Mutating a minibinder against a bacterial pyrophosphokinase

The surface covered by this 71-residue minibinder ran from one helix, across an exposed strand edge, to a largely hydrophobic helical patch near the target's C-terminus. The target was bacterial 2-amino-4-hydroxy-6-hydroxymethyldihydropteridine pyrophosphokinase, an enzyme of folate synthesis. All structures and binding outcomes described here were computed, and none was measured.

Target sequence: MVKAYIGIGSNKGNRKKNICRALELLQKSGQKIVGVASIYETAPYGYKKQNKFLNTAAIIETSVSPEKLLEIAKNIEKDIGRRNTFRWGPREIDIDILFYGRRIVRQRDLIIPHKDLHNRLFVLIPLAEISPQFVHPVLKIKIMEILKNIWSKNE

Starting binder: MLNEAMAAIFLQKGDDFKPLFAVRKDGLYAIVDDGERKIEKEIKNRKDLEKIIEEYKKKGYKAKVLMMREQ

Co-folded model of the target and the binder:
Amino acid sequence: MVKAYIGIGSNKGNRKKNICRALELLQKSGQKIVGVASIYETAPYGYKKQNKFLNTAAIIETSVSPEKLLEIAKNIEKDIGRRNTFRWGPREIDIDILFYGRRIVRQRDLIIPHKDLHNRLFVLIPLAEISPQFVHPVLKIKIMEILKNIWSKNE
Amino acid sequence: MLNEAMAAIFLQKGDDFKPLFAVRKDGLYAIVDDGERKIEKEIKNRKDLEKIIEEYKKKGYKAKVLMMREQ
Repeated sequence: MVKAYIGIGSNKGNRKKNICRALELLQKSGQKIVGVASIYETAPYGYKKQNKFLNTAAIIETSVSPEKLLEIAKNIEKDIGRRNTFRWGPREIDIDILFYGRRIVRQRDLIIPHKDLHNRLFVLIPLAEISPQFVHPVLKIKIMEILKNIWSKNE
Repeated sequence: MLNEAMAAIFLQKGDDFKPLFAVRKDGLYAIVDDGERKIEKEIKNRKDLEKIIEEYKKKGYKAKVLMMREQ
């Protein structure tokens, strides 16, 4: 069993219901949810006219490979977003694999740790709530220290 | 089932730093995580949260609001 850290966000439809459904489907897929952050509301990136995001993070225990976990996440995204008739339209849910234990995975369709998470407050804030002492396996610093560094840069 | 965060504040005094969260559960709670434990206090509203922030500022902390929702 490995602990994986999952980012979950929604900016379309009933955002909280979509996040709850994603967590339910993760559990039903055989992943054991061992922690969930509060839901944080964040400003839309790039486009001020769209809805604000709701974001959370979860810790799961998993025995499947990172590649299989990605497949599971993508299937959940498709299930929740299947009411869209336009295949490239906005999705009701985004599910990201942030960490898979301390492993480093660099494949075309799968990068773990998530390559930009150290710049994203909407990921870092929920992570700081549930796992402030977790050490980023590439950066070699704690989540709280990453958050402190972003704060210092924006002085 | 899922708690909603109303605020996240970063409190820093030199090398000492603590997150302060305001979270809605069965009531509204201010939660300070000092790295060893989380200290929870039920509060009524945003004014109570602002009082807690001011108490930290009086102790020499700088406070940065990372996220704040309306009351």

In the starting model, binder Asn3 and Ala5 made backbone hydrogen bonds with target Ile39 on the strand edge, while the binder's sheet lay against target Tyr40, Met144, Leu147 and Trp151. Each variant was made from the incumbent, the best design up to that point.

Variant 1. K64L and L66M changed the binder's last strand, where Lys64 had rested on target Trp151 and Leu66 on target Ile125 and Leu147. The pair was strongly disfavored by the calculation. No reliable pose emerged, so there were no new contacts to inspect, and neither mutation could be singled out.

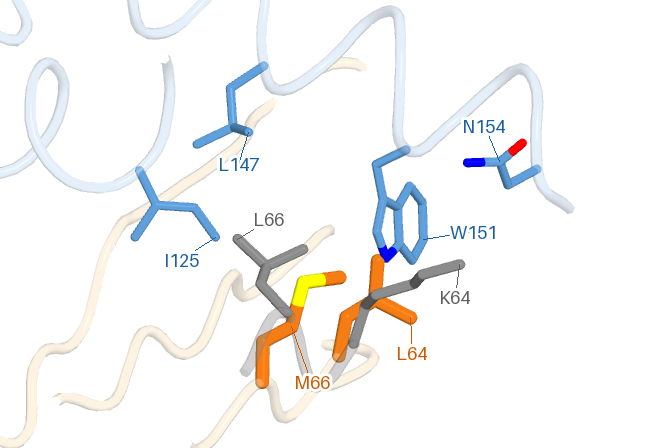
L66M and K64L overlaid on the earlier pose near target Ile125, Leu147 and Trp151, with old side chains gray, new ones orange and target residues blue. These views use one predicted model apiece and draw its polar contacts as dashes; only those that persist from model to model count as bonds in the text.

Variant 2. F17Y and K64V replaced Phe17, which lay against target Met144 and Lys148, and the lysine on target Trp151. The modelled interface deteriorated. Both new residues kept the old partners, so the contacts offered no explanation; a partly buried hydroxyl or valine's shorter reach might have been responsible.

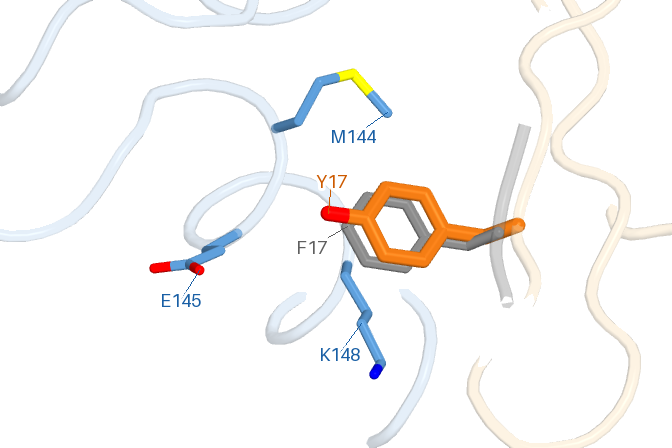
F17Y beside target Met144, Glu145 and Lys148.

Variant 3. F10D put aspartate in place of a first-strand phenylalanine that touched target Leu147 and Trp151. The calculation disfavored it. Asp10 reached only Trp151, and elsewhere binder Arg69 stopped packing against target Glu41. A short, charged side chain was probably poor cover for this hydrophobic patch.

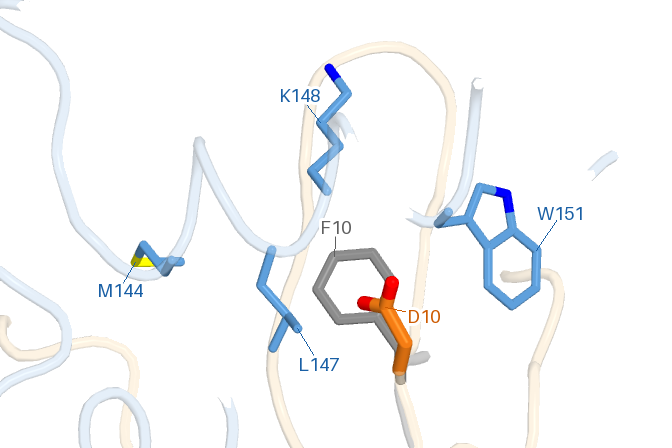
F10D with target Met144, Leu147, Lys148 and Trp151.

Variant 4. E4R and F21K altered Glu4, salt-bridged to target Lys16, and Phe21, which sat on target Tyr40 and Glu129 from the second strand. The modelled interface deteriorated sharply, and the binder could not be placed with confidence. Repulsion between Arg4 and Lys16 was one plausible cause, and loss of the ring against Tyr40 another.

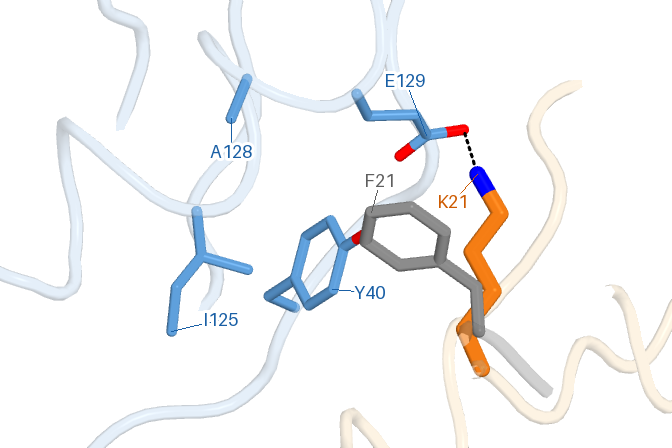
F21K among target Tyr40, Ile125, Ala128 and Glu129.

Variant 5. N3D changed the loop residue whose backbone bonded to target Ile39, and F17Q changed the ring on target Met144 and Lys148. This combination was heavily disfavored and gave no dependable pose. Aspartate can make the same backbone bond, so I suspected the lost ring, although the added charge could not be excluded.

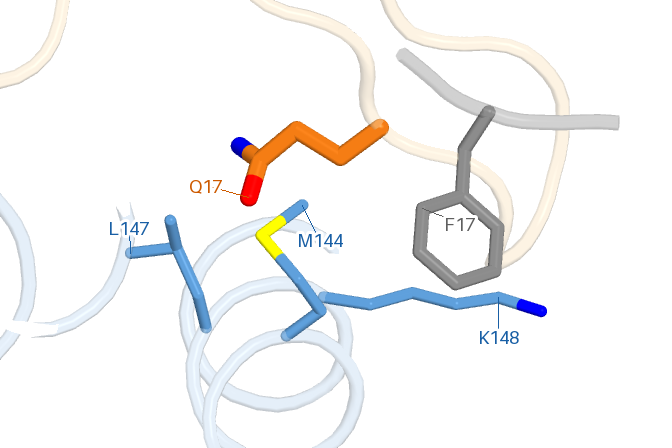
F17Q superimposed on the earlier pose, with target Met144, Leu147 and Lys148.

Variant 6. F10Q and F21M exchanged two phenylalanines, the first on target Leu147 and Trp151, the second on target Tyr40 and Glu129. A large deterioration of the modelled interface followed. Gln10 and Met21 still met all those residues, which suggested that polarity or shape mattered beyond simply reaching a partner.

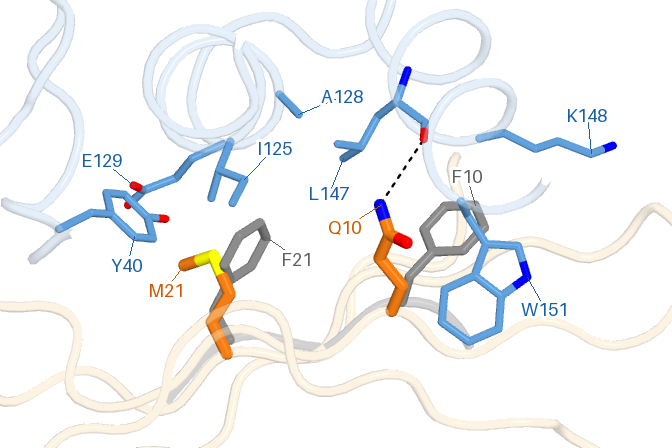
F21M and F10Q with target Tyr40, Glu129, Leu147 and Trp151.

Variant 7. Q12K and P19V replaced Gln12, which only grazed target Lys148 and Trp151, and Pro19, which contacted target Met144. The modelled interface improved, and this variant became the incumbent. Lys12 lay along Trp151 and formed a salt bridge with target Glu155, while Val19 stayed on Met144. The gain could have come from the lysine's contacts or from valine, which suits a strand better than proline does.

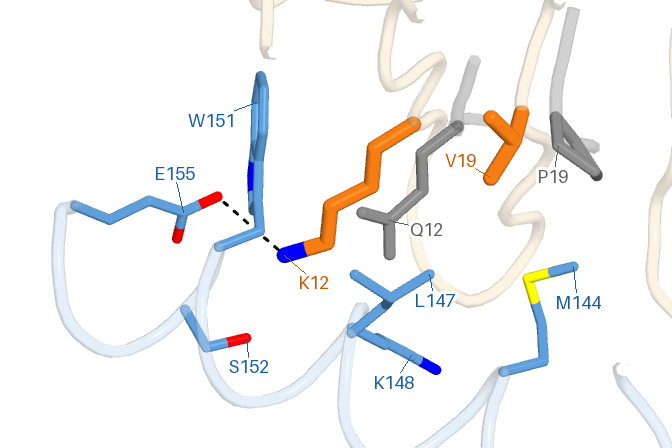
Q12K and P19V near target Met144, Lys148, Trp151 and Glu155.

Variant 8. A5Y enlarged the first-strand alanine that bonded to the backbone of target Ile39 and touched target Tyr40. The calculation disfavored it by a wide margin. Tyr5 kept both interactions, and binder Asp15 even gained a salt bridge to target Lys148. The contacts left the loss unexplained, though a bulky ring may have strained the strand pairing.

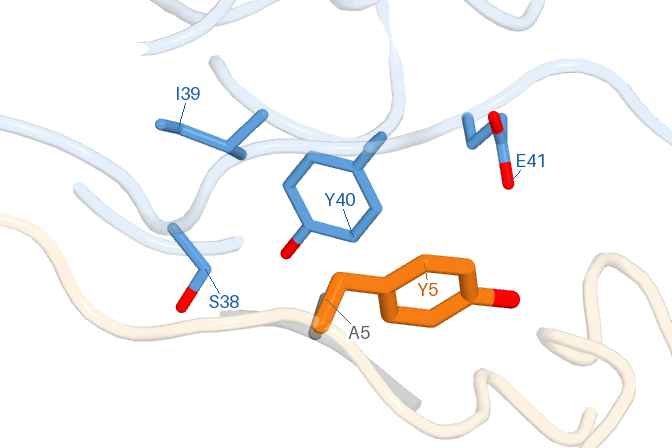
A5Y alongside target Ser38, Ile39, Tyr40 and Glu41.

Variant 9. E36K reversed the charge of a loop residue that scarcely reached target Gln133, while K64R swapped the lysine on target Trp151. The modelled interface was essentially unchanged, and the incumbent stayed. Lys36 remained peripheral, and Arg64 kept Trp151 and added target Asn154. Another long, positive side chain seemed acceptable at position 64.

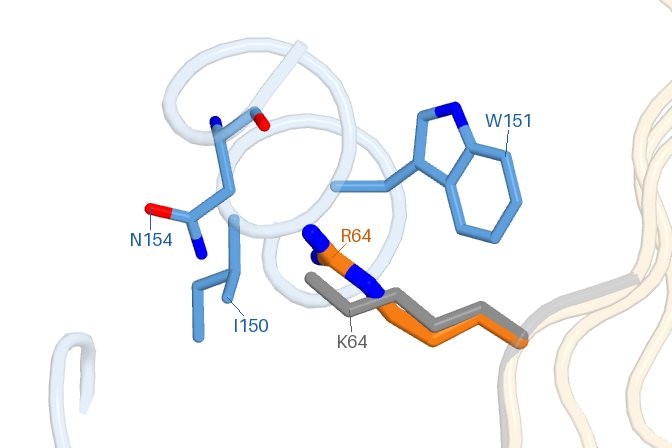
K64R next to target Ile150, Trp151 and Asn154.

Variant 10. L2W replaced the N-terminal loop leucine nestled among target Cys20, Leu23, Val36 and Ile39. The calculation had no clear preference, so Leu2 was retained. Trp2 gave up Ile39 for target Glu24 and kept the other partners. The site apparently had room for a larger hydrophobic group without rewarding it.

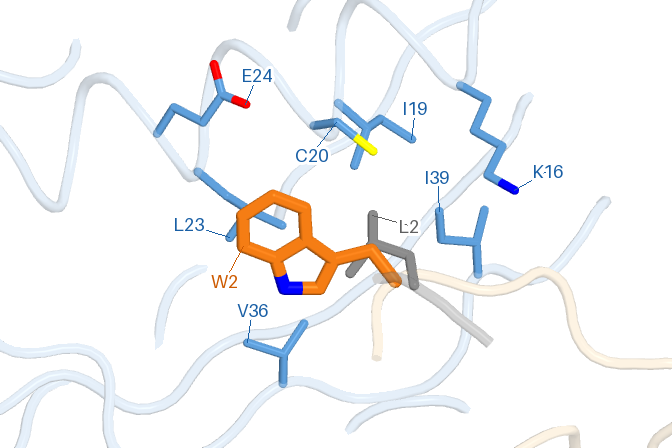
L2W with target Cys20, Leu23, Glu24, Val36 and Ile39.

Variant 11. A5E introduced glutamate where alanine met target Ile39 and Tyr40. The modelled interface deteriorated severely, leaving no trustworthy pose. Taken with A5Y, this suggested that the junction of the two strands had little tolerance for a larger side chain, whether aromatic or charged.

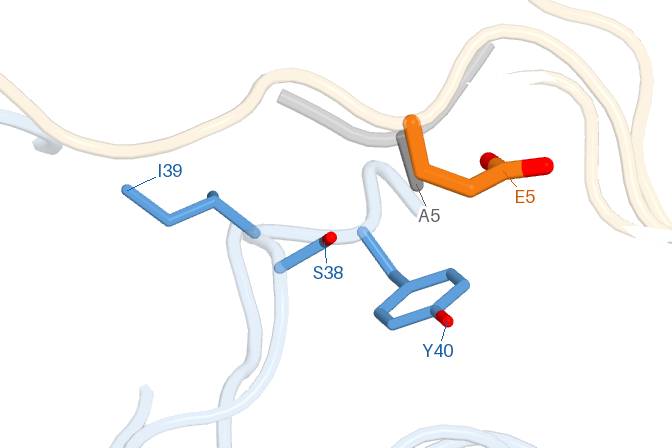
A5E beside target Ser38, Ile39 and Tyr40.

Variant 12. F17D and F21G changed both second-strand phenylalanines. In the incumbent, Phe17 touched target Met144, Leu147 and Lys148, and Phe21 touched target Tyr40 and Glu129. The variant was strongly disfavored, and its placement was uncertain. Stripping out so much hydrophobic surface was a likely cause, and glycine may also have loosened the strand.

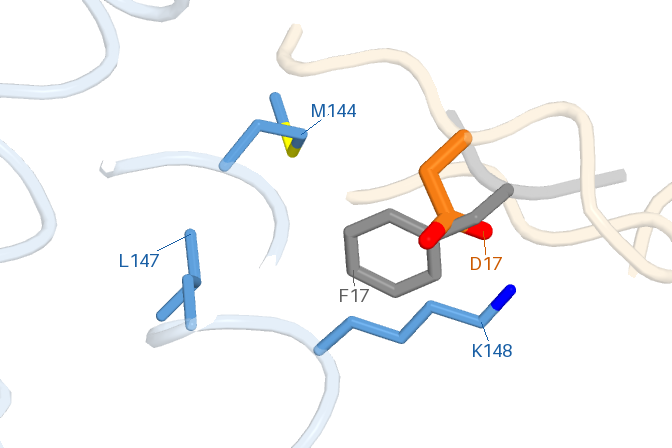
F17D near target Met144, Leu147 and Lys148.

Variant 13. D34F substituted a loop aspartate that just brushed target Met144. The modelled interface deteriorated. Phe34 settled on Met144, binder Phe10 reached target Lys148, and binder Val23 reached target Ser38. However, binder Gly35 lost its backbone hydrogen bond to target Gln133, and binder Arg69 its salt bridge to target Glu41. Those polar losses presumably outweighed the extra packing.

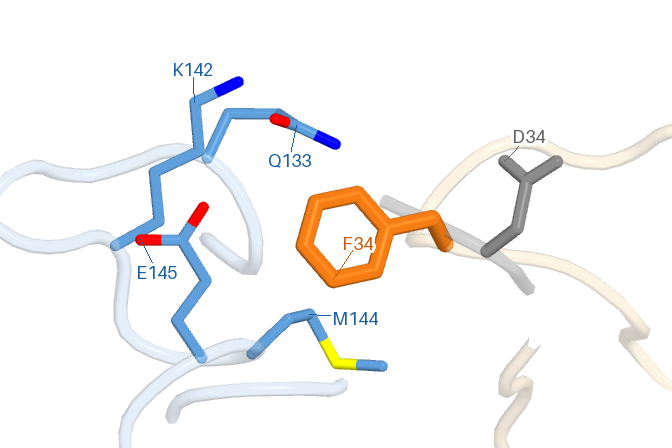
D34F with target Gln133, Lys142, Met144 and Glu145.

Variant 14. K12Y and K64W put aromatic rings in place of two lysines on target Trp151, one of which, Lys12, also paired with target Glu155. The calculation disfavored this heavily and found no convincing pose. Crowding around Trp151 or the loss of positive charge could have been the cause.

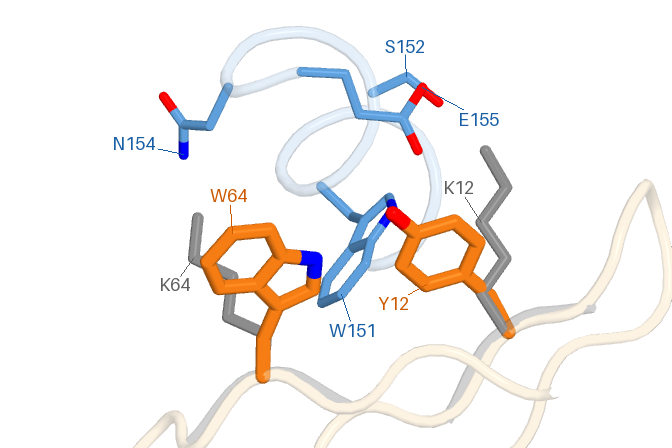
K64W and K12Y laid over the earlier pose, with target Trp151, Asn154 and Glu155.

Variant 15. F10M exchanged the ring on target Leu147 and Trp151 for methionine. It was favored by the calculation and joined Q12K and P19V in the incumbent. Met10 kept both partners. Elsewhere, binder Val23 met target Ser38, binder Leu66 reached target Leu121, and binder Lys64 hydrogen-bonded to the Trp151 backbone. A flexible hydrophobic chain may have let the sheet seat more closely.

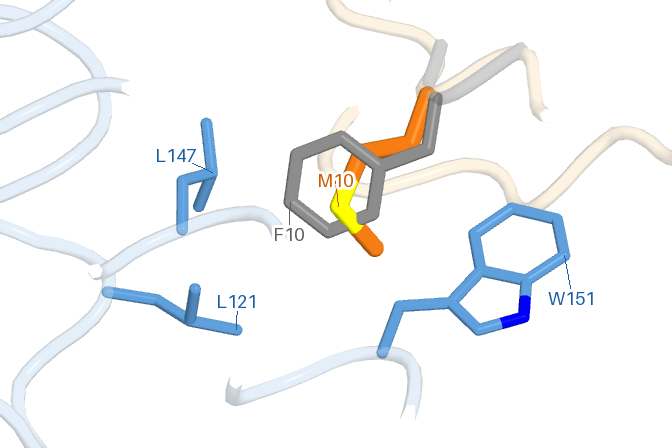
F10M among target Leu121, Leu147 and Trp151.

Variant 16. F21I replaced the phenylalanine that by now covered target Tyr40, Ala128 and Glu129. The modelled interface deteriorated greatly. Ile21 missed Ala128 and the pose shifted, with binder Val23, Gly35 and Leu66 losing their respective interactions with target Ser38, Gln133 and Leu121. The flat ring probably positioned the whole binder in a way that branched isoleucine could not.

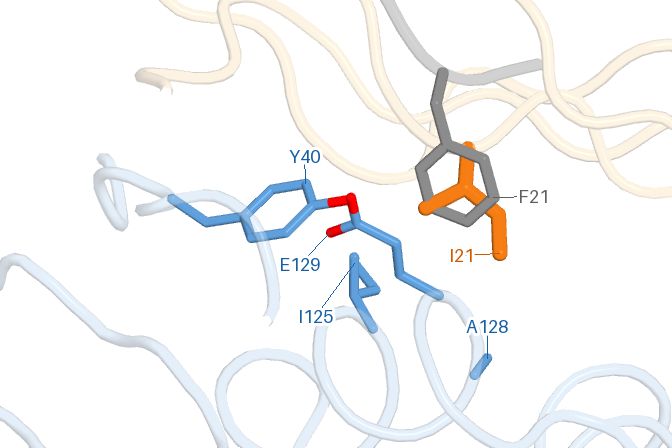
F21I with target Tyr40, Ile125, Ala128 and Glu129.

Variant 17. E4Y and F21W changed the glutamate paired with target Lys16 and the ring on target Tyr40, Ala128 and Glu129. The calculation disfavored the pair. Tyr4 touched target Lys16, Ile39 and Leu54 without a salt bridge, Trp21 kept the old partners, and binder Val23 left target Ser38. Either the missing charge pair or the bulkier ring might have accounted for it.

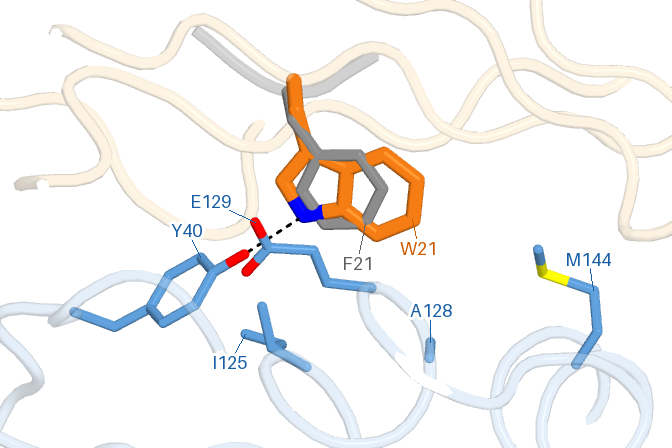
F21W near target Tyr40, Ala128, Glu129 and Met144.

Variant 18. L2E and M10L altered the leucine among target Cys20, Leu23, Val36 and Ile39 and the methionine on target Leu147 and Trp151. The modelled interface deteriorated. Glu2 lost Val36. Leu10 kept its partners, but binder Lys64 lost its hydrogen bond to Trp151, and binder Leu66 came off Leu147. Charge in a hydrophobic site, leucine's branching, or both may have contributed.

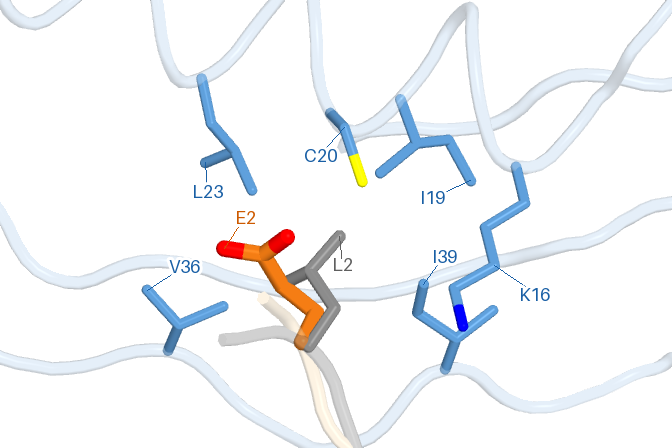
L2E beside target Cys20, Leu23, Val36 and Ile39.

The best design overall was variant 15, carrying F10M, Q12K and P19V. The calculation strongly favored it over the start, and its interface was predicted with confidence.

Final binder: MLNEAMAAIMLKKGDDFKVLFAVRKDGLYAIVDDGERKIEKEIKNRKDLEKIIEEYKKKGYKAKVLMMREQ

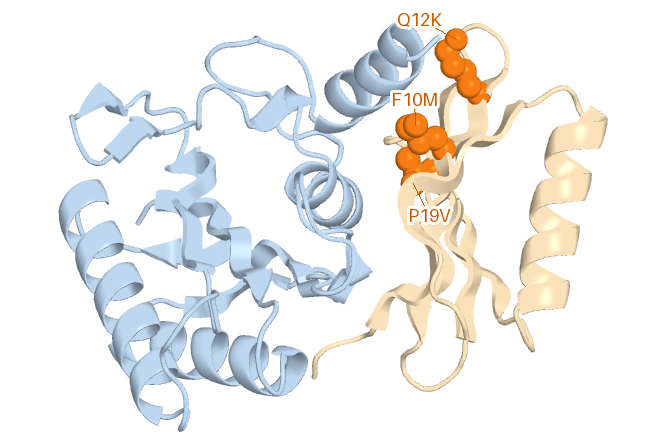
The final complex, with the target pale blue, the binder pale orange and the side chains changed by F10M, Q12K and P19V as orange spheres.

Along the target's strand edge, the predictions favored backbone pairing with Ile39 through binder positions 3 and 5, with a small alanine at 5. Nearby, binder position 2 accepted hydrophobic leucine or tryptophan. The best design also kept salt bridges from binder Glu4 and Arg69 to target Lys16 and Glu41, although neither binder residue was mutated alone. Over target Tyr40, Ala128 and Glu129, the preference was for phenylalanine at binder position 21: every variant that replaced it was disfavored, though only isoleucine was tested by itself.

On the target's C-terminal helix, the predictions favored hydrophobic cover from a flexible binder Met10, accompanied by Phe17, Val19 and Leu66, with long, positive side chains at binder positions 12 and 64 around target Trp151. Apart from position 10, that evidence came from paired mutations, and the salt bridge from binder Lys12 to target Glu155 was absent from the final model. The changes to avoid, by these predictions, were bulk at position 5, polar or charged replacements for the hydrophobic contacts, paired aromatics at 12 and 64, and extra packing gained at the expense of existing hydrogen bonds and salt bridges.